Engineer: The target is shikimate kinase from Alphaproteobacteria: MTQGRNSPPSAAQAGENASGDAPFAPAPPMPDAAGLAKLGEMIDRPVVLVGLMGVGKSTIGRRLAQSLGTPFVDADDAVVEAAQMSIPEIFERFGEAYFRDGERRVIARLIEDSQNRPYIIATGGGAFADDETRALILDKAYAIWLDSDLDTLVERVSRKSNRPLLKGKDARSVLADLMAKRGPAYAEAPIRVVSDGGPQTNSVARILAALEEHLT

The starting minibinder is: DDDDEDAEALRTLRALLERFPEKELNGEDGPERREAFQEAIARLLQKYKLSKKARDEVARVAFWKLFPDR

Analyst: The structures and binding effects here are all model predictions, so experiments could show something different.

Engineer: Does R55H improve or worsen binding to the target?

Analyst: Neither; it is predicted to be neutral. In the binder's fourth helix, R55 only grazes the target's Q84, and histidine grazes Q84 and R93. Elsewhere, binder D56 settles against R93, while binder W64 loses its hydrogen bond to the target's Y98 and its packing with Y98 and D101. The starting design stays.

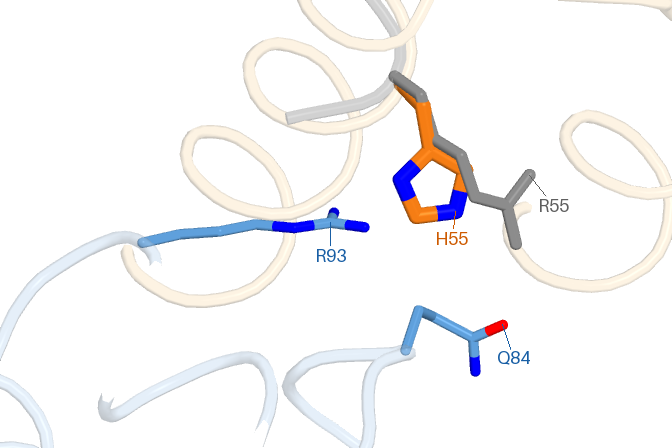
R55H beside the target's Q84 and R93, with the old side chain gray, the new one orange and target residues blue. In every panel, a dashed line is a polar contact in that particular model; a bond that most other predictions lack is treated as absent in the text.

Engineer: After E28P, how well does this binder bind?

Analyst: About as well as before, by prediction. Neither glutamate nor proline makes lasting contact with the target from this binder loop, which probably explains the indifference. The substitution is not kept.

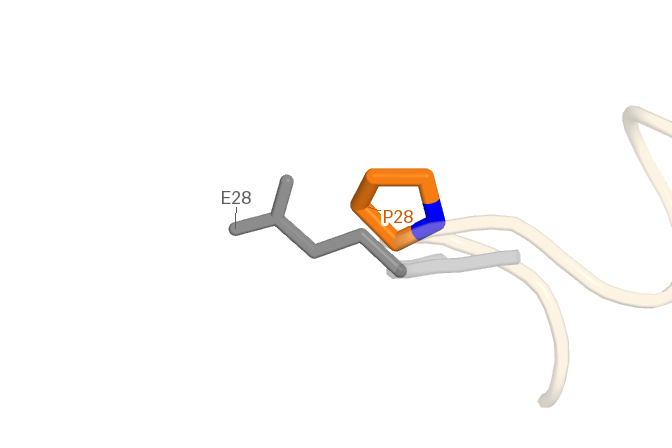
E28P, with no target residue close enough to be drawn.

Engineer: Before I order A59I with F63Y, does the pair hurt binding?

Analyst: Yes, predicted binding suffers badly, and the binder has no reliable placement. Both sit in its fourth helix. A59 lies lightly against the target's A83 and M85, while F63 nestles among A82, A83, G102 and V106. That nonpolar patch may have no room for a branched isoleucine, or no partner for tyrosine's hydroxyl. Either could be responsible, and both are dropped.

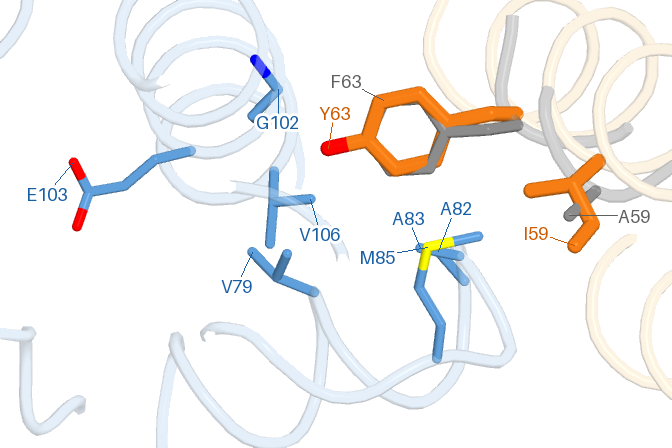
A59I and F63Y with target residues including A82, A83, M85, G102 and V106.

Engineer: Would A42K make a stronger or a weaker candidate?

Analyst: Stronger, the predictions say. Alanine in the binder's third helix hardly reaches the target's Q84. Lysine lies along Q84 and forms a salt bridge with the target's E81, so its length and charge may both help. This becomes the best design so far.

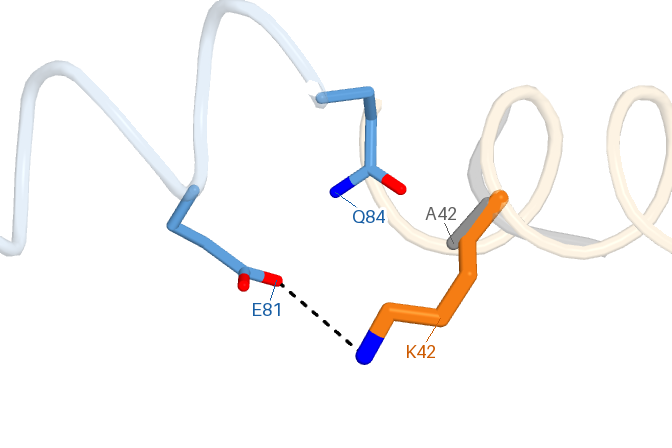
A42K with the target's E81 and Q84.

Engineer: With R34I and R70A together, does the binder attach better?

Analyst: No, it is expected to attach far less well, with no dependable bound arrangement. R34, in the third helix, rests against the target's R109 and forms a salt bridge with D113. R70, at the binder's tip, has one with the target's E112. The substitutions relieve like-charge crowding near R109, but losing the bridges plausibly costs more. Neither is kept.

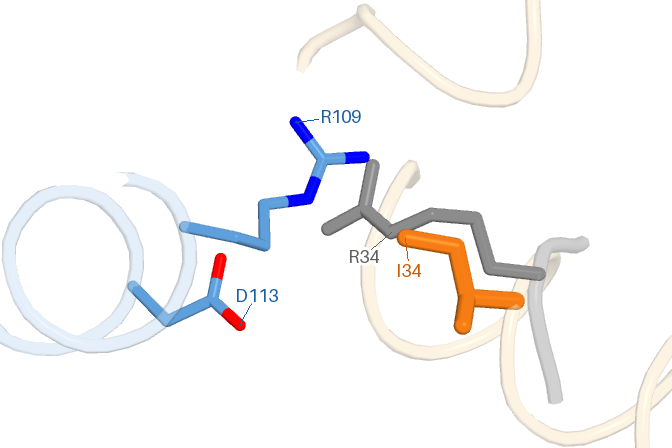
R34I with the target's R109 and D113.

Engineer: Any binding benefit from R34F?

Analyst: None; it is a large predicted liability. Phenylalanine still leans on the target's R109 but cannot pair with D113, and a new salt bridge from binder D69 to target R104 does not make up for it. This suggests that position 34 needs its charge as well as its bulk. Arginine stays.

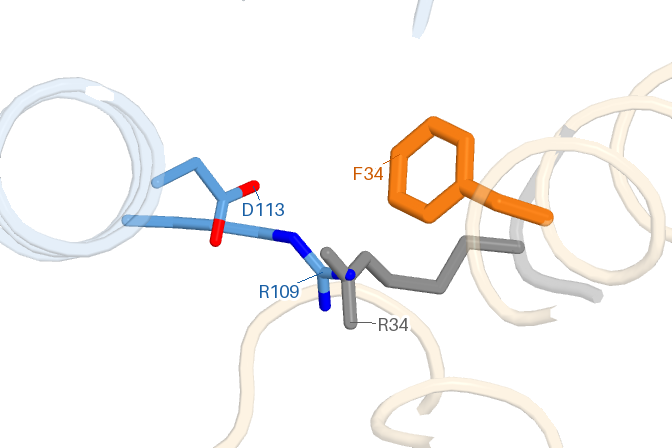
R34F with the target's R109 and D113.

Engineer: Does F67Y improve or worsen binding?

Analyst: It looks neutral in the model. In the binder's final loop, either ring sits against the target's A82, R105, V106 and R109, with a backbone hydrogen bond to R105. The hydroxyl seems tolerated but adds no contact, so the best design so far is unchanged.

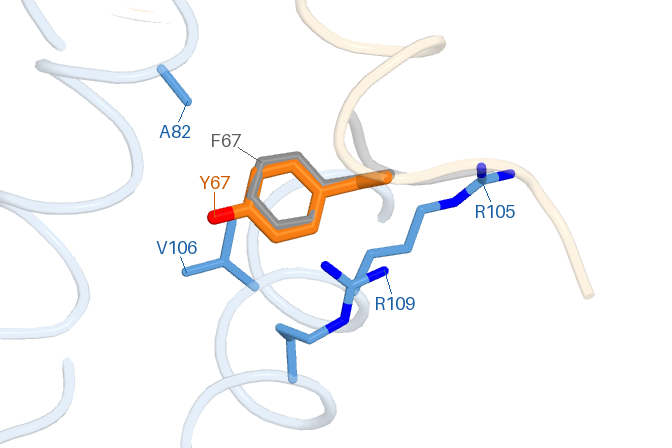
F67Y with the target's A82, R105, V106 and R109.

Engineer: How well does it bind after Q38I and R60E?

Analyst: Less well, according to the prediction. Isoleucine in the third helix turns light contact with the target's E81 and A82 into real packing, and glutamate in the fourth does the same with F94 and Y98. Binder R55 also comes near the like-charged target R93. That repulsion, or an acid pressed against aromatic rings, might outweigh the closer fit, but I cannot separate the substitutions. Both are dropped.

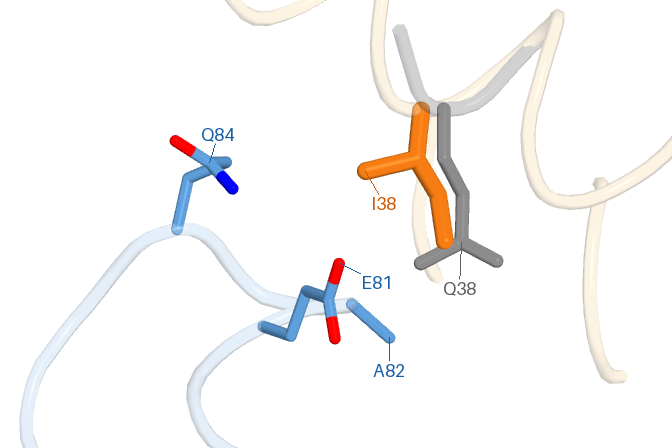
Q38I with the target's E81, A82 and Q84.

Engineer: If I order R55H on the design that carries K42, does it hurt binding?

Analyst: No, the computed effect is essentially neutral again. Histidine only skims the target's Q84 and R93, much as arginine skims Q84, so little seems to depend on it. R55 stays.

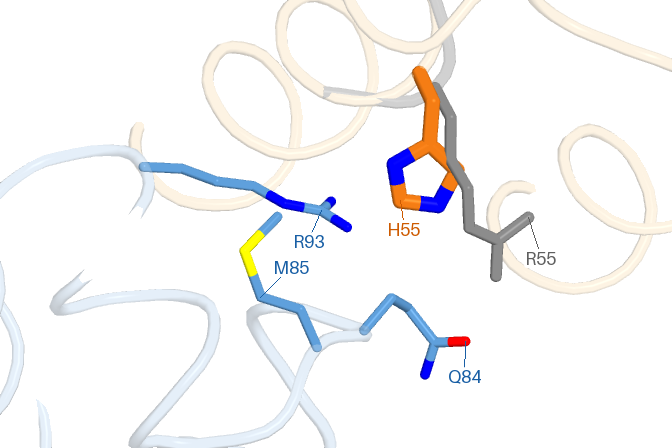
R55H with the target's Q84, M85 and R93.

Engineer: Would L45V with F67Y be a stronger or a weaker candidate?

Analyst: Stronger, as modelled. Valine in the third helix touches the target's Q84 just as leucine does, and Y67 keeps the contacts of F67. Binder F63 gains contact with the target's V79, while K42 loses its salt bridge to E81. F67Y alone is neutral, which points to L45V or the combination; perhaps the smaller side chain lets the binder seat differently. Both enter the best design so far.

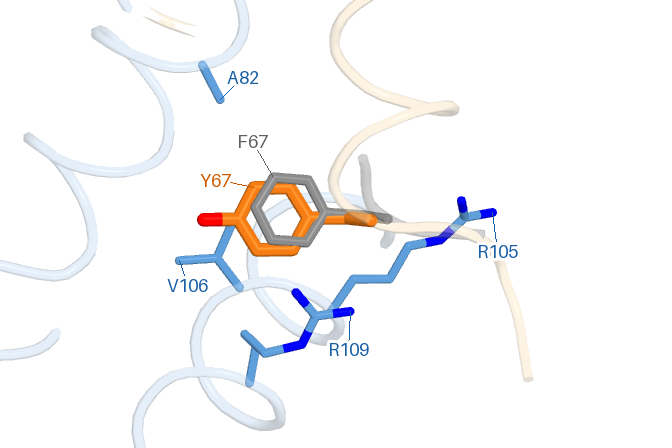
F67Y with the target's A82, R105, V106 and R109.

Engineer: Does the binder attach better after D69E?

Analyst: No, about as before in the prediction. In the final loop, D69 forms a salt bridge with the target's R104 and rests against R105. The longer glutamate loses the bridge and only brushes R105. The contacts do not explain why that costs so little. D69 stays.

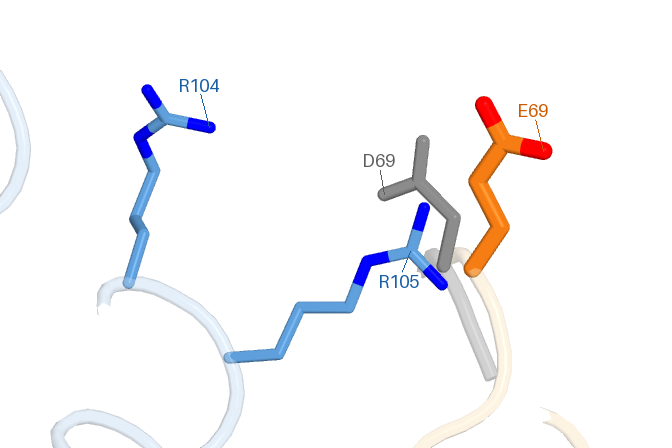
D69E with the target's R104 and R105.

Engineer: Any benefit from F63Y with D69W?

Analyst: None. Predicted binding falls sharply, and the model cannot place the binder with confidence. F63 fits among the target's V79, A82, A83, G102 and V106, where a hydroxyl may be unwelcome. Tryptophan at 69 adds bulk and removes the charge that pairs with R104. Both candidates containing F63Y fare very badly, which makes it a suspect, though neither isolates it. The pair is dropped.

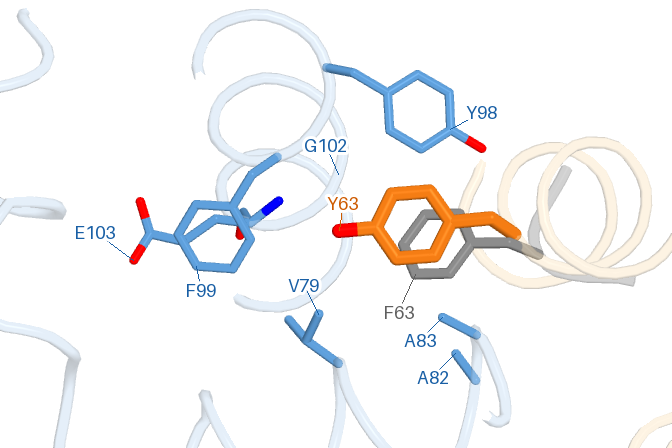
F63Y with target residues including V79, A82, A83 and G102.

Engineer: Does W64N improve or worsen binding?

Analyst: It improves predicted binding. In the best design so far, this fourth-helix tryptophan has only glancing contact with the target's Y98 and R105. Asparagine makes a hydrogen bond to R105, so a small polar group probably suits this spot better than a large, underused ring. N64 is carried forward.

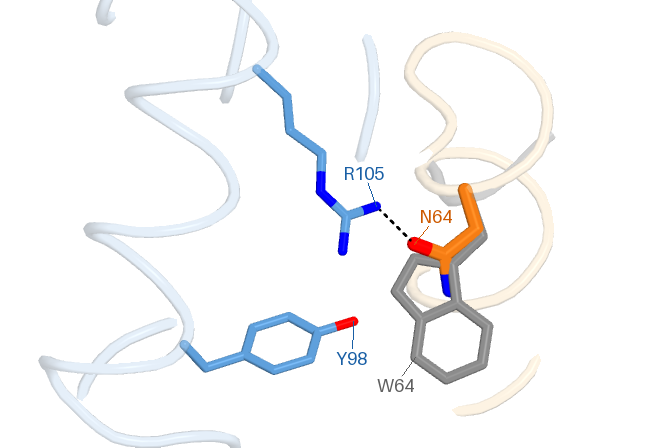
W64N with the target's Y98 and R105.

Engineer: After K53E, how well does it bind?

Analyst: The model expects about the same binding. Reversing this fourth-helix charge near the target's R93 might look attractive, but both side chains hardly reach it. Elsewhere, binder Q38 gains packing with target E81 and binder R55 a salt bridge with target E89, without a clear net gain. K53 stays.

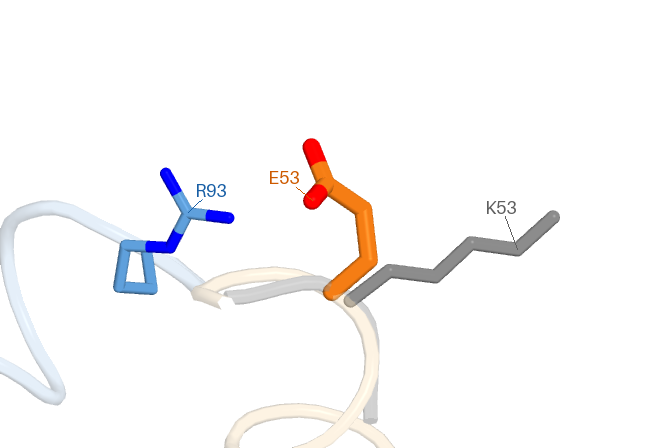
K53E with the target's R93.

Engineer: Before I order R55H with R60K, do they hurt binding?

Analyst: No, they are predicted to be essentially neutral. R55 now forms a hydrogen bond to the backbone of the target's Q84; histidine keeps it and also rests against M85. Lysine at 60 trades arginine's faint contact with the target's Y98 for packing against F94. These look like comparable alternatives, and neither is adopted.

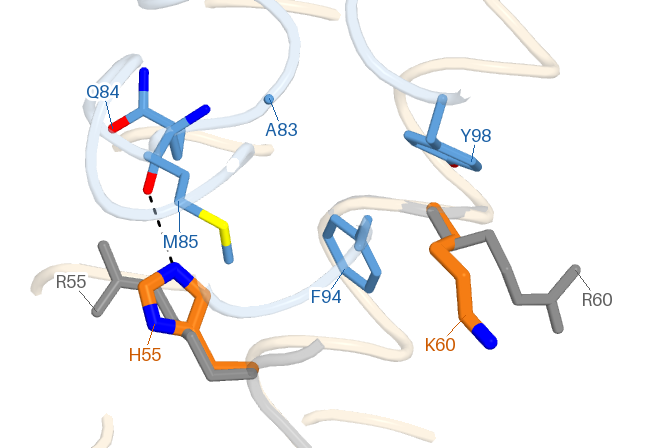
R55H and R60K with the target's A83, Q84, M85, F94 and Y98.

Engineer: Would P31E with R60K be a stronger or a weaker candidate?

Analyst: Neither; the two designs are predicted to be equivalent. P31, in the third helix, just brushes the target's D113, and glutamate makes no lasting contact. K60 lies against the target's F94 and Y98, while binder R34 loses its packing with R109. These changes may be minor or may cancel, and the pair is not kept.

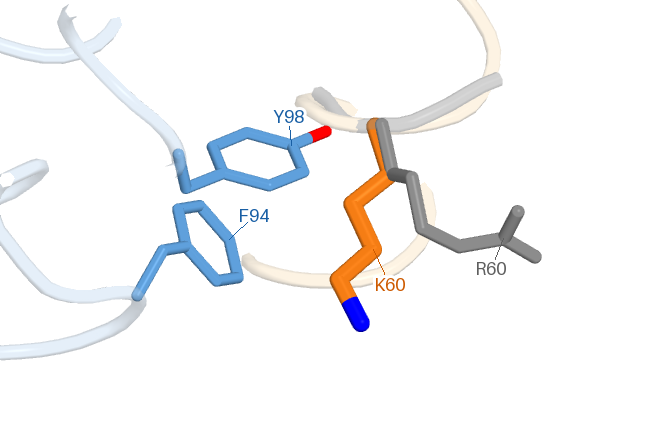
R60K with the target's F94 and Y98.

Engineer: Which design is best overall?

Analyst: The one carrying A42K, L45V, W64N and F67Y. It is predicted to bind far better than the start, with a confidently modelled interface: DDDDEDAEALRTLRALLERFPEKELNGEDGPERREAFQEAIKRLVQKYKLSKKARDEVARVAFNKLYPDR

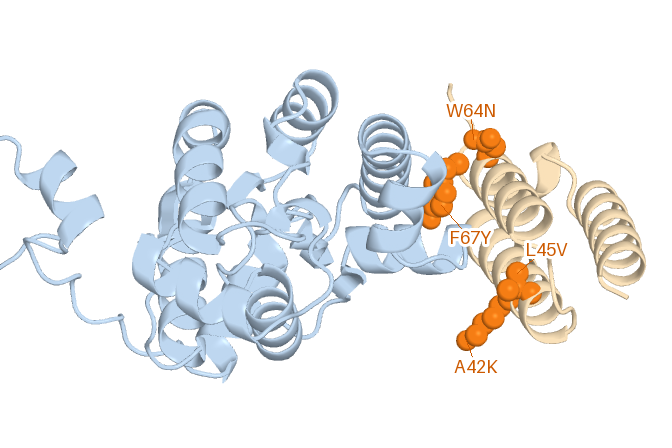
The final complex, with the target pale blue, the binder pale orange and side chains that differ from the start as orange spheres.

Engineer: What does this target want from a binder?

Analyst: The predictions favor an aromatic core with polar contacts around it. Binder F63 covers the target's nonpolar patch at V79, A82, G102 and V106, with the small A59 against A83. Beside it, position 67 takes phenylalanine or tyrosine. The target's R105 makes hydrogen bonds with N64 and the backbone of 67, and its R109 with N26 and the backbone of L66.

They also favor arginine at binder position 34, paired with the target's D113, and lysine at 42 with valine at 45 against Q84, although valine's gain is seen only alongside Y67. Binder D56 and D69 pair with the target's R93 and R104, though the latter bridge seems dispensable. Positions 28, 53 and 55 tolerate the alternatives tried.

The predictions argue against a hydrophobic replacement for R34, against F63Y with either A59I or D69W, and against Q38I with R60E. Tighter packing alone does not ensure better predicted binding, and at position 64 a small hydrogen-bonding side chain is favored over a large ring.